Target, a T9SS type A sorting domain-containing protein from Ilyomonas limi (possibly a single domain of it): MSWRYVKPDSVSVTQVPASKLTAPLSYSNNTFSIYPNPATAVLHIQNSGKATFILTDQSGKRLLTKTIEGNGDLNVANVPAGAYYITNATTKTTQKIVITK

Starting antibody Fv: VH: EVQLQESGPSLVKPSQTLSLTCSVTGDSDTNYFWSWIRKFPGNKLEYMGYILDEDFTDYHPSLKSRISITRDTSKNQYYLQLNSVTTEDTATYYCARGYGQYWGQGTSVTVSS VL: DIVLTQSPATLSVTPGDSVSLSCRASQSIRELLHWYQQKSHESPRLLIKYTSQPDSGIPSRFSGSGSGTDFTLSINSVETEDFGMYFCQQIVRLPSTFGGGTKLEIK

A model of the two together, with the target as the first chain:
């Protein structure tokens, strides 16, 4: 049940002065979603606008970089099984993903 | 073994530019996040920014107007430039690789008249 | 910015004691939290990554737990080399932020 958060961590990354906070947990301009997790070969990224996504291993080594506009895919078929981290370089947020084979 | 070492001036006058170099030995793989972090008097740590490559750099918003992080991969060196310093920039400056597995030894910088 | 609050600010112990250090986040950071040790005149040393995963070479007496907003670093049977500063860091959002630290000192 732990992945059924009331408040997913992929919400808006932008922190603003209190006078501008309106929707801190938004799936709009500053969020993205990634599925499936775990993945085997392909990560589907749902995103608004143009953004660059960076996949790293646990040491912070970059494995993949892809710029997408809107929705797109990241091919992870050649990435070994394990835990990885994907960063949206535009919204400056990071999520954990798990790759299984 | 991977080693990072910061170098540069220990004393800088207000309004001048602080320039630091991080020299890396023991691994030529550049494909990491390379970060600059500083520690203020009183043990407050601040993440200043990173470089992944020339297309992907990012900076703390409070520093964005006066900071530059660059690299020269042929020398395995990473650079911090901080313009228009004030006494509030007095700190120990560190470079780090990845998610903090390797840090430099730190270099103490005082900004004073 | 995500604020990390560490407590206590200072923890005085005798070698052999077991202790817990707290890091609390102002909003959820899931499990994306690192713990560092910094001894006097040294650089930070990564202890625990992603809440609970020891970095390579870290003694088994160090462990981490927590999720969301509440995180704990535990040291089972403190040794004399463990005295120093301990910092937590969140890596879920830029700018990354650090806690204010806990000083572990000899009683």
């Amino acid at each position: 049940m732990s992945w059924r958060y009331v408040k997913p961590d992929s919400v808006s990354v932008t922190q603003v002065p209190a006078s501008k906070l309106t929707a801190p947990l938004s799936y709009s301009n500053n969020t993205f979603s990634i599925y499936p997790n775990p993945a085997t070969a392909v990560l589907h990224i749902q995103n608004s606008g143009k953004a660059t996504f960076i996949l790293t291993d646990q040491s912070g080594k970059r494995l993949l970089t892809k710029t997408i506009e809107g929705n797109g895919d990241l091919n992870v078929a050649n990435v070994p099984a394990g835990a990885y981290y994907i960063t949206n370089a535009t919204t400056k947020t990071t999520q954990k993903i798990v790759i299984t084979k | 073994e991977v080693q990072l070492q910061e170098s540069g001036p220990s004393l800088v006058k207000p309004s001048q530019t602080l320039s630091l170099t991080c020299s890396v030995t023991g691994d030529s793989d550049t494909n990491y996040f390379w970060s600059w972090i500083r520690k203020f008097p009183g043990n407050k740590l601040e993440y200043m920014g990173y470089i992944l490559d020339e297309d992907f750099t990012d900076y703390h918003p409070s520093l964005k107007s006066r900071i530059s992080i660059t690299r020269d991969t042929s020398k395995n060196q990473y650079y911090l430039q901080l313009n228009s310093v004030t006494t509030e920039d007095t700190a120990t400056y560190y470079c780090a690789r990845g998610y903090g597995q390797y840090w430099g030894q730190g270099t103490s910088v005082t900004v004073s008249s | 910015d995500i604020v990390l609050t560490q407590s206590p600010a200072t923890l005085s112990v005798t070698p052999g004691d077991s202790v817990s250090l707290s890091c609390r986040a102002s909003q959820s950071i899931r499990e994306l939290l690192h713990w560092y040790q910094q001894k006097s005149h040294e650089s930070p040393r990564l202890l625990i990554k992603y809440t609970s995963q020891p970095d390579s070479g870290i003694p088994s007496r160090f462990s981490g737990s927590g999720s969301g907003t509440d995180f704990t670093l535990s040291i089972n049977s403190v040794e004399t080399e463990d005295f120093g500063m301990y910092f937590c860091q969140q890596i879920v959002r830029l700018p990354s932020t650090f806690g204010g630290g806990t000083k572990l000192e000899i009683k």

The site combined a loop, D57 to R62, with neighboring strands carrying I54, T56, Y85 and K92 to Q95. At the start, the heavy chain (HC) gripped the loop and paired acidic side chains with the target's K61, R62 and K92. The light chain (LC) lay against Y85 and ran its CDR-L3 backbone alongside K92 to T94.

Antibody residues are marked HC or LC and numbered sequentially along each chain; unmarked residues belong to the target. Each mutant was built on the best design so far, called the parent. All structures and binding effects came from computer models, with nothing measured.

## Mutant 1: HC N31M

With HC N31M in place, the parent was predicted to remain the better binder by far. HC N31, in CDR-H1, had hydrogen-bonded to R62 through its backbone and its side-chain amide. The mutant found no reliable pose, perhaps because methionine cannot supply those polar side-chain interactions.

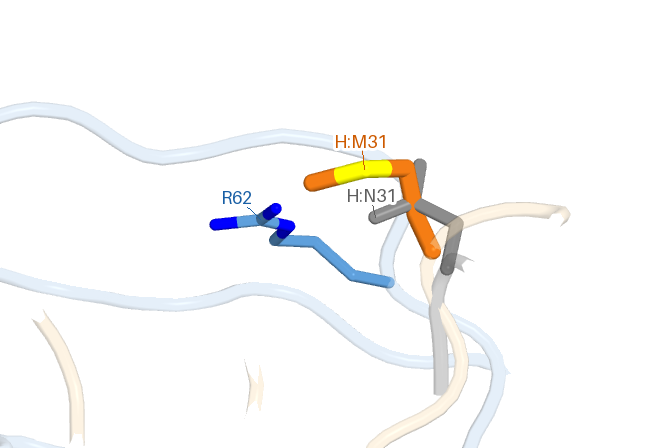
HC N31M laid onto the parent's pose near R62, with the old side chain in gray, the new one in orange and the target in blue. The close-ups each come from a single predicted structure, whose polar contacts are dashed; the discussion ignores those that don't recur across predictions.

## Mutant 2: HC L52T

As a result of HC L52T, predicted affinity dropped sharply. The CDR-H2 leucine had rested against I54 and R62, and with threonine the model could not place the antibody confidently. A shorter, more polar side chain probably covers this partly greasy patch poorly.

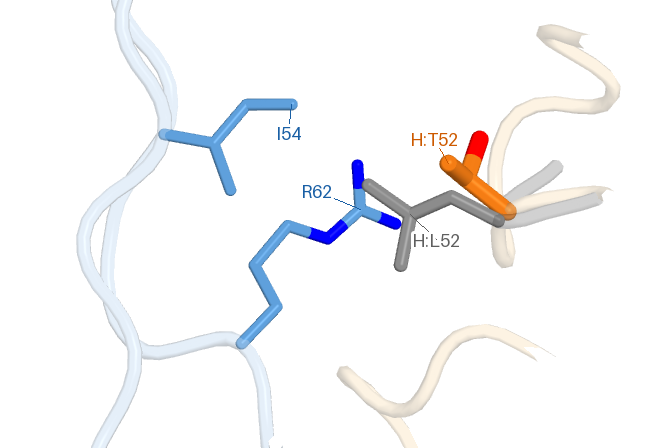
HC L52T laid onto the parent's pose beside I54 and R62.

## Mutant 3: HC N31D, LC E31Q

The combination of HC N31D and LC E31Q was classed by the model as affinity-lowering. HC D31 kept the backbone pairing with R62, but traded the amide's hydrogen bonding for a salt bridge. In CDR-L1, neutral LC Q31 gave up the glutamate's salt bridge to K96, and the pose shifted. Either swap could have been responsible.

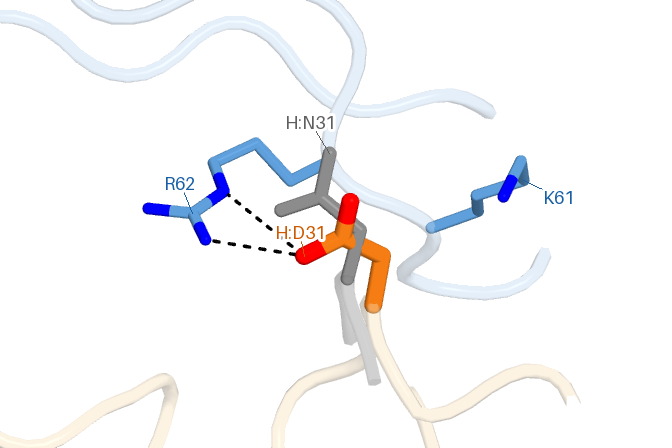
HC N31D with target residues K61 and R62.

## Mutant 4: HC Y99F, LC V92K

Of the parent and the mutant carrying HC Y99F and LC V92K, the better predicted binder was the mutant. HC Y99, in CDR-H3, had hydrogen-bonded to T56 and the S59 backbone while lying along Q58 to G60. The phenylalanine, lacking the hydroxyl, held no consistent contact. LC K92 kept the valine's backbone bond to T94.

The pose moved, breaking the LC E31 salt bridge to K96 and the LC Y50 bond to the Q58 backbone. These contacts do not explain the gain, and neither swap can take sole credit. Both were carried into the new parent.

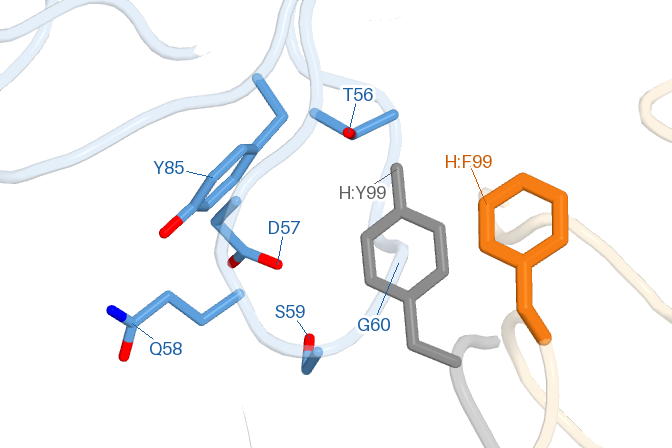
HC Y99F with T56, the D57 to G60 stretch and Y85.

## Mutant 5: HC Y32F, HC D53E, LC K92L

Per the model, HC Y32F, HC D53E and LC K92L together severely impaired recognition. In the parent, HC Y32 lay over S59 to K61, HC D53 formed a salt bridge with R62, and LC K92 paired with the T94 backbone. No dependable pose emerged. The HC swaps looked mild, removing a hydroxyl and lengthening an acid, but their effects could not be separated from losing the lysine.

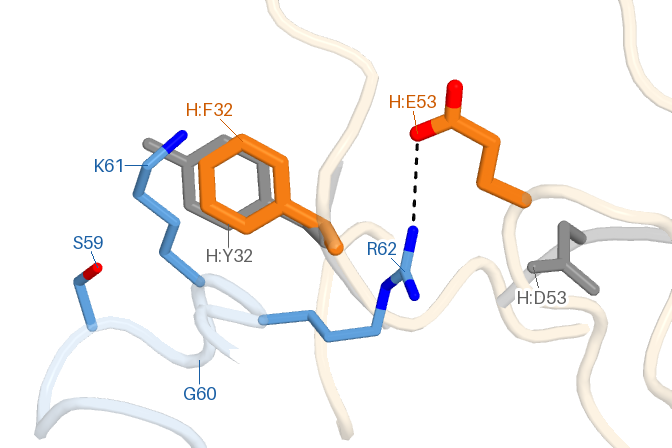
HC Y32F and HC D53E beside target residues S59 to R62.

## Mutant 6: HC N31Q, LC I91S

When HC N31Q and LC I91S were put in, predicted affinity fell. The longer HC Q31 still hydrogen-bonded to R62 and now leaned on K61, but lost the side-chain bond to the R62 backbone. LC position 91 only grazed T94 before and after. New contacts, from HC F56 to I54 and from LC K92 to the T94 backbone, did not compensate. Glutamine may have fitted less neatly, or serine may have supported CDR-L3 less well.

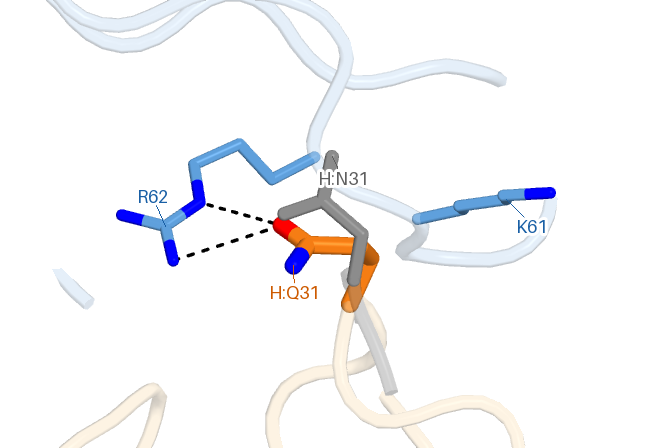
HC N31Q next to K61 and R62.

## Mutant 7: HC N31F, HC Y32E

Given HC N31F and HC Y32E, the mutant was expected to trail the parent by a wide margin. The swaps removed the amide that bonded to R62 and the ring that covered S59 to K61, and no convincing complex formed. As with methionine, a nonpolar residue at HC 31 coincided with loss of the pose, though the glutamate may have contributed here.

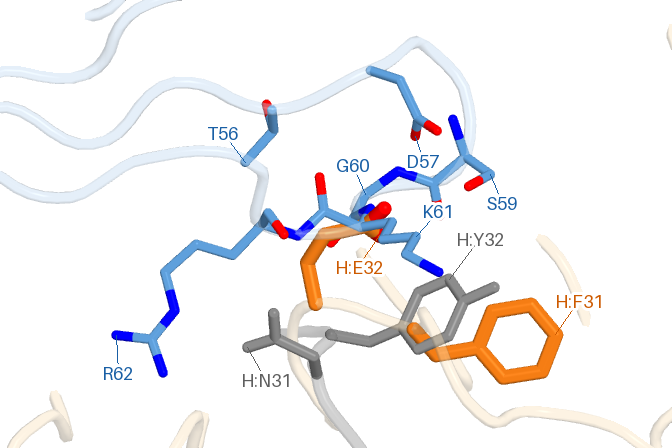
HC Y32E and HC N31F laid onto the parent's pose near T56, D57 and S59 to R62.

## Mutant 8: HC F33H, HC L52I

HC F33H and HC L52I brought a large loss of predicted affinity. HC F33 had covered I54 and T56; histidine left both, while keeping the backbone pairing with G60 and adding a hydrogen bond there. HC I52 still touched R62 but no longer reached I54.

HC F56 picked up I54, HC N31 settled against R62 and LC R30 bonded to Q95, without rescuing the mutant. The likeliest reading was that I54 and T56 needed close hydrophobic cover.

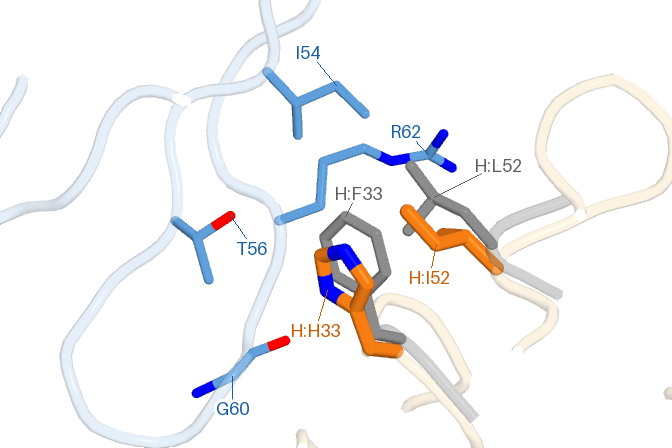
HC F33H and HC L52I with I54, T56, G60 and R62.

## Mutant 9: HC F56L

HC F56L came out as affinity-enhancing in the model. The CDR-H2 phenylalanine had lain on T52 and T65, whereas leucine only brushed them and R62. Elsewhere, LC K92 gained a hydrogen bond to the T94 backbone and HC N31 lost its side-chain bond to the R62 backbone.

The contacts offer no clear cause, although a smaller side chain may have let the antibody seat more comfortably. This mutant became the parent.

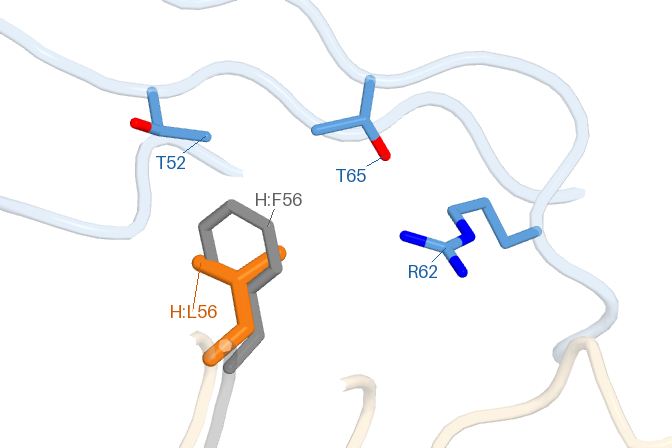
HC F56L near T52, R62 and T65.

## Mutant 10: LC I91L

Between the parent and the LC I91L mutant, neither was the clearly better predicted binder. Both isomers sat at the fringe of T94, so rearranging the branch probably changed little that the target could feel. The swap was not kept.

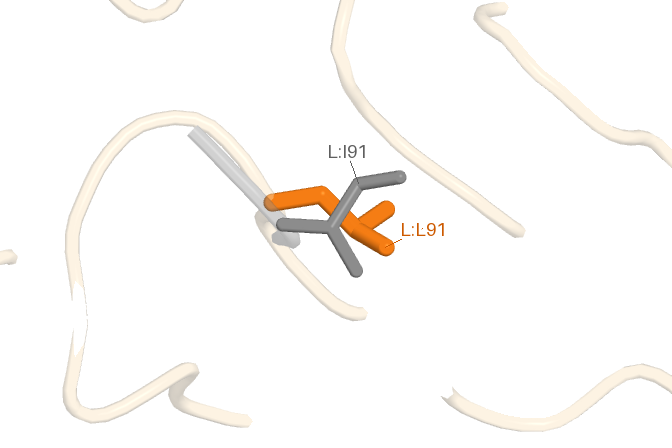
LC I91L, with no target residue close enough to draw.

## Mutant 11: LC R30K, LC Y50R

According to the model, LC R30K with LC Y50R weakened recognition. LC R30 had only skimmed Q95, and lysine made no lasting contact. In CDR-L2, LC R50 preserved the tyrosine's packing on Q58 and Y85 and hydrogen-bonded to both, but brought a positive charge close to K96.

HC L56 and HC F99 gained contacts, while LC Q53 lost its bond to Q58 and LC R93 slipped off T93. Charge repulsion was a plausible, though unisolated, cause of the decline.

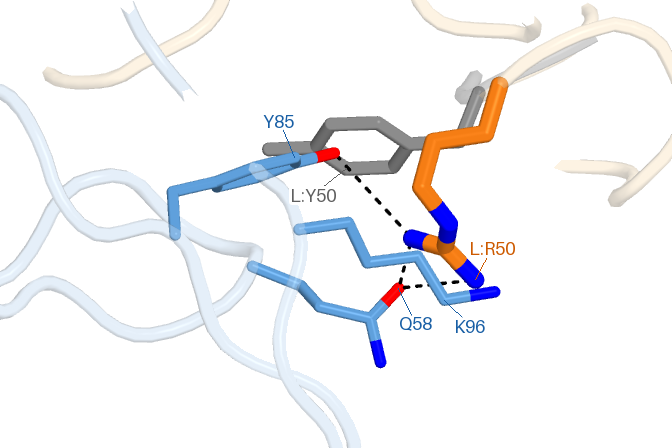
LC Y50R with Q58, Y85 and K96, showing the parent laid onto the mutant's pose.

## Mutant 12: LC L32R, LC K92Y, LC L94Y

Once LC L32R, LC K92Y and LC L94Y went in, computed affinity plunged. LC L32 had nestled against Y85 and T94, while LC K92 and LC L94 had paired with the backbone of the target's T94 and K92, respectively. The model settled on no trustworthy pose. Backbone pairing needs a close approach, which a new charge and bulky rings may have obstructed.

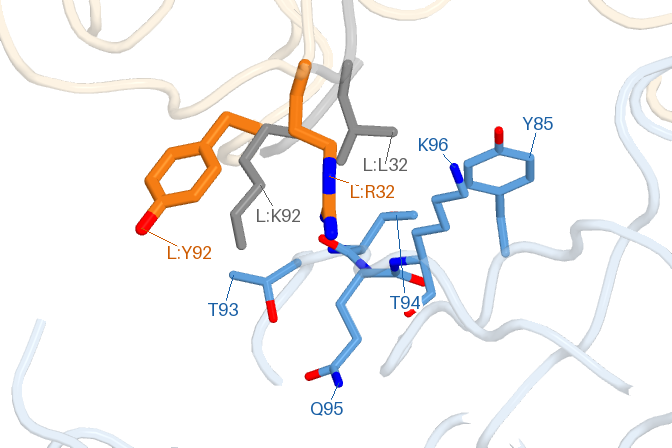
LC L32R and LC K92Y laid onto the parent's pose near Y85 and T93 to K96.

## Mutant 13: HC Q101N, LC R93Q

With HC Q101N and LC R93Q, the mutant was predicted to roughly match the parent. The shorter HC N101 drew back from S59, only just reaching it and Q58. LC Q93 exchanged the arginine's packing on T93 for hydrogen bonds to the backbone of the target's T91 and K92, and LC K92 lost its side-chain bond to T94. The changes may have been minor or may have canceled out. The parent stayed.

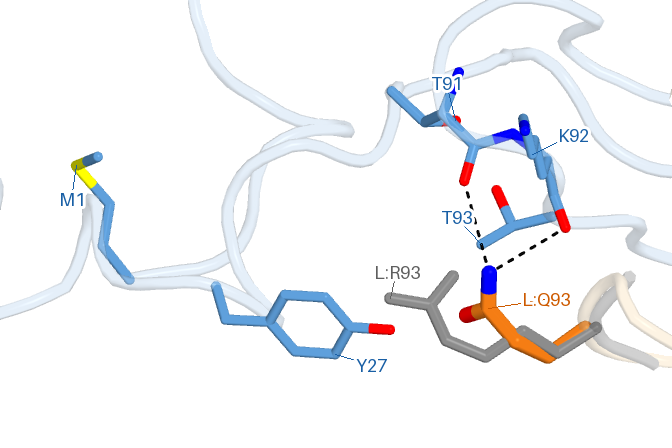
LC R93Q with target residues T91, K92 and T93.

## Mutant 14: HC L52P, LC L94Y

Following HC L52P and LC L94Y, much of the predicted affinity was lost. One leucine had contacted I54 and R62, the other the target's K92, and without them the docking became uncertain. Proline could have distorted CDR-H2, and it also has little reach. Both mutants containing LC L94Y lost their pose, but that swap was never tested alone.

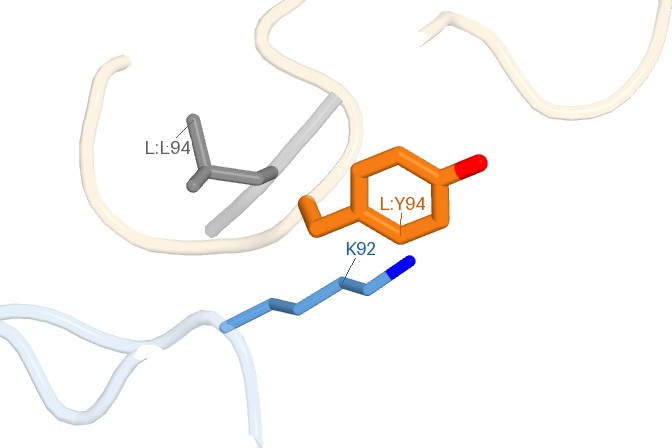
LC L94Y laid onto the parent's pose beside the target's K92.

## Mutant 15: LC E31S, LC I91L, LC S96W

The set of LC E31S, LC I91L and LC S96W was rated affinity-enhancing by the model. LC S31 let go of K96, which the glutamate had still been touching. LC L91 remained at the edge of T94, and LC W96 just reached that residue, where serine had made no steady contact.

Across the interface, HC L56 now met I54, and HC F99 rested on T56 and paired with the S59 backbone. The tryptophan may have filled space between the chains and helped position the HC loops. LC I91L had been neutral alone, which hinted at the other swaps without singling one out. All three entered the new parent.

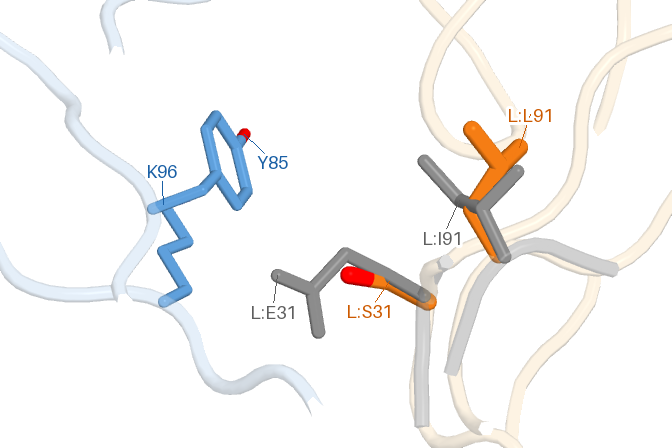
LC E31S and LC I91L with Y85 and K96.

## Mutant 16: HC F99D, LC L32M, LC Y50M

Comparing the parent with a mutant bearing HC F99D, LC L32M and LC Y50M, the model strongly preferred the parent. HC D99 kept the S59 backbone bond but moved off T56 and G60 toward Q58. LC M32 reproduced the leucine's contacts with Y85 and T94, while LC M50 held Y85 and lost Q58 entirely.

The bonds from HC F33 to G60 and from LC Q53 to Q58 also disappeared. Removing the aromatic rings probably loosened the hold on the target loop.

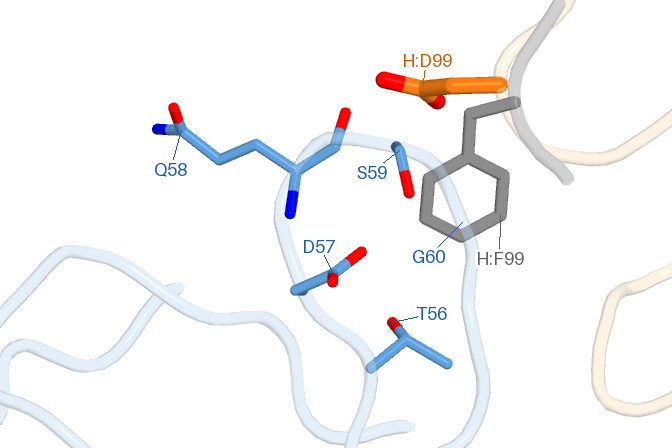
HC F99D beside target residues T56 to G60.

## Mutant 17: HC F33Q, LC K92Q, LC L94Q

In the model, HC F33Q, LC K92Q and LC L94Q greatly impaired recognition. Every glutamine kept its predecessor's backbone pairing, and LC Q94 still lay against the target's K92. However, HC Q33 uncovered I54 and T56, and LC Q92 lacked the lysine's additional bond to T94.

HC F99 lost S59 and LC Y50 lost the Q58 backbone, while HC N31 and HC Q101 gained hydrogen bonds. As with histidine, a polar residue at HC 33 accompanied a steep decline, suggesting that backbone bonds could not replace hydrophobic packing.

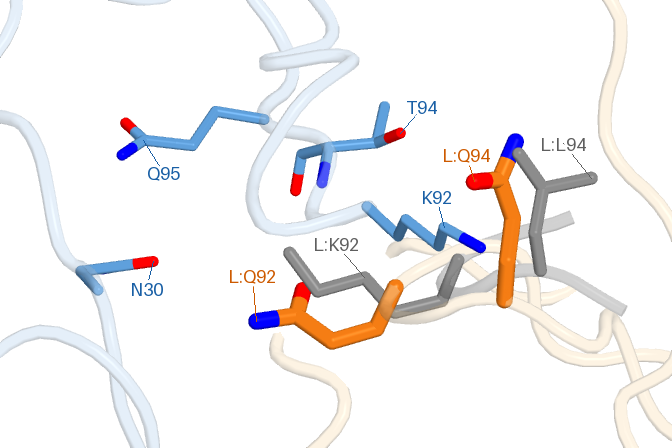
LC K92Q and LC L94Q with the target's K92, T94 and Q95.

## Mutant 18: LC R93G

When LC R93G was introduced, predicted affinity held about level. The arginine had touched T93 and bonded to the T91 backbone, whereas glycine scarcely reached the target's K92. LC K92 also lost its side-chain bond to T94. Together with the glutamine result, this suggested that the LC 93 side chain contributed little. The parent was retained.

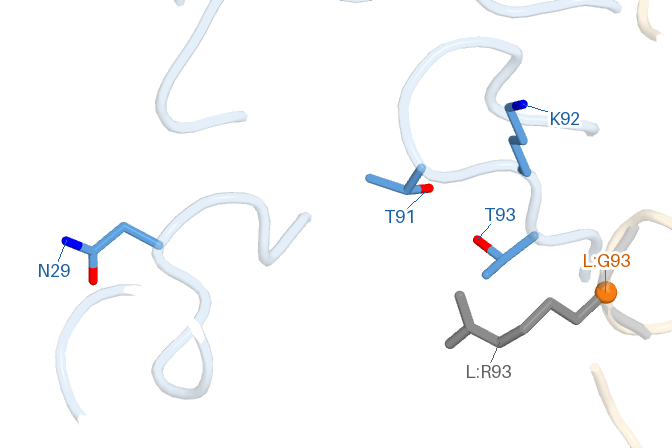
LC R93G with the target's N29 and T91 to T93.

## The final design and what the target wanted

The best design was mutant 15, carrying HC F56L, HC Y99F, LC E31S, LC I91L, LC V92K and LC S96W. It had a confidently modeled interface and was predicted to bind far better than the starting antibody.

Final sequence: VH: EVQLQESGPSLVKPSQTLSLTCSVTGDSDTNYFWSWIRKFPGNKLEYMGYILDEDLTDYHPSLKSRISITRDTSKNQYYLQLNSVTTEDTATYYCARGFGQYWGQGTSVTVSS VL: DIVLTQSPATLSVTPGDSVSLSCRASQSIRSLLHWYQQKSHESPRLLIKYTSQPDSGIPSRFSGSGSGTDFTLSINSVETEDFGMYFCQQLKRLPWTFGGGTKLEIK

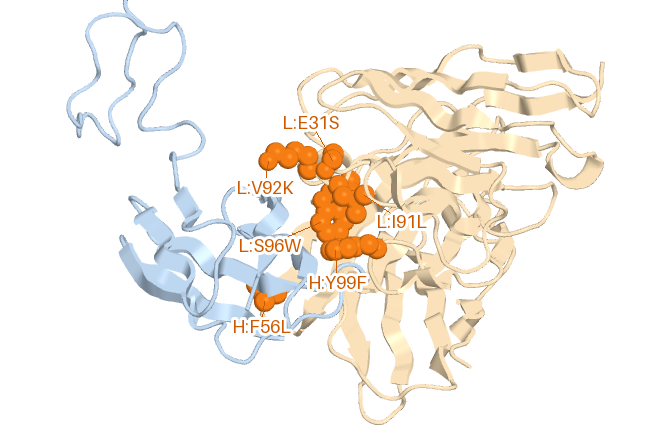
The final complex, with the target in pale blue, the antibody in pale orange and the changed side chains as orange spheres.

The predictions favored hydrophobic cover over I54 and T56, supplied by HC F33, HC L52 and HC F99, with leucine preferred to phenylalanine at HC 56. Along the target loop, they favored a small amide at HC 31 facing R62 and aromatic rings at HC 32 and LC 50. The acids HC D29, HC D53 and HC D58 remained paired with the target's K61, R62 and K92, although none was tested alone.

On the strands, the favored designs kept LC L32 against Y85 and T94, and used LC K92 and LC L94 for backbone pairing. LC 93 tolerated very different residues, LC 91 accepted either leucine or isoleucine, and the salt bridge to K96 appeared dispensable.

The clearest things to avoid were methionine at HC 31 and threonine at HC 52. Combined swaps also argued, less directly, against polar residues at HC 33, an acid at HC 99, tyrosine at LC 94 and positive charge near K96. Overall, the predictions favored close nonpolar packing around intact backbone pairing, and extra hydrogen bonds did not make up for losing it.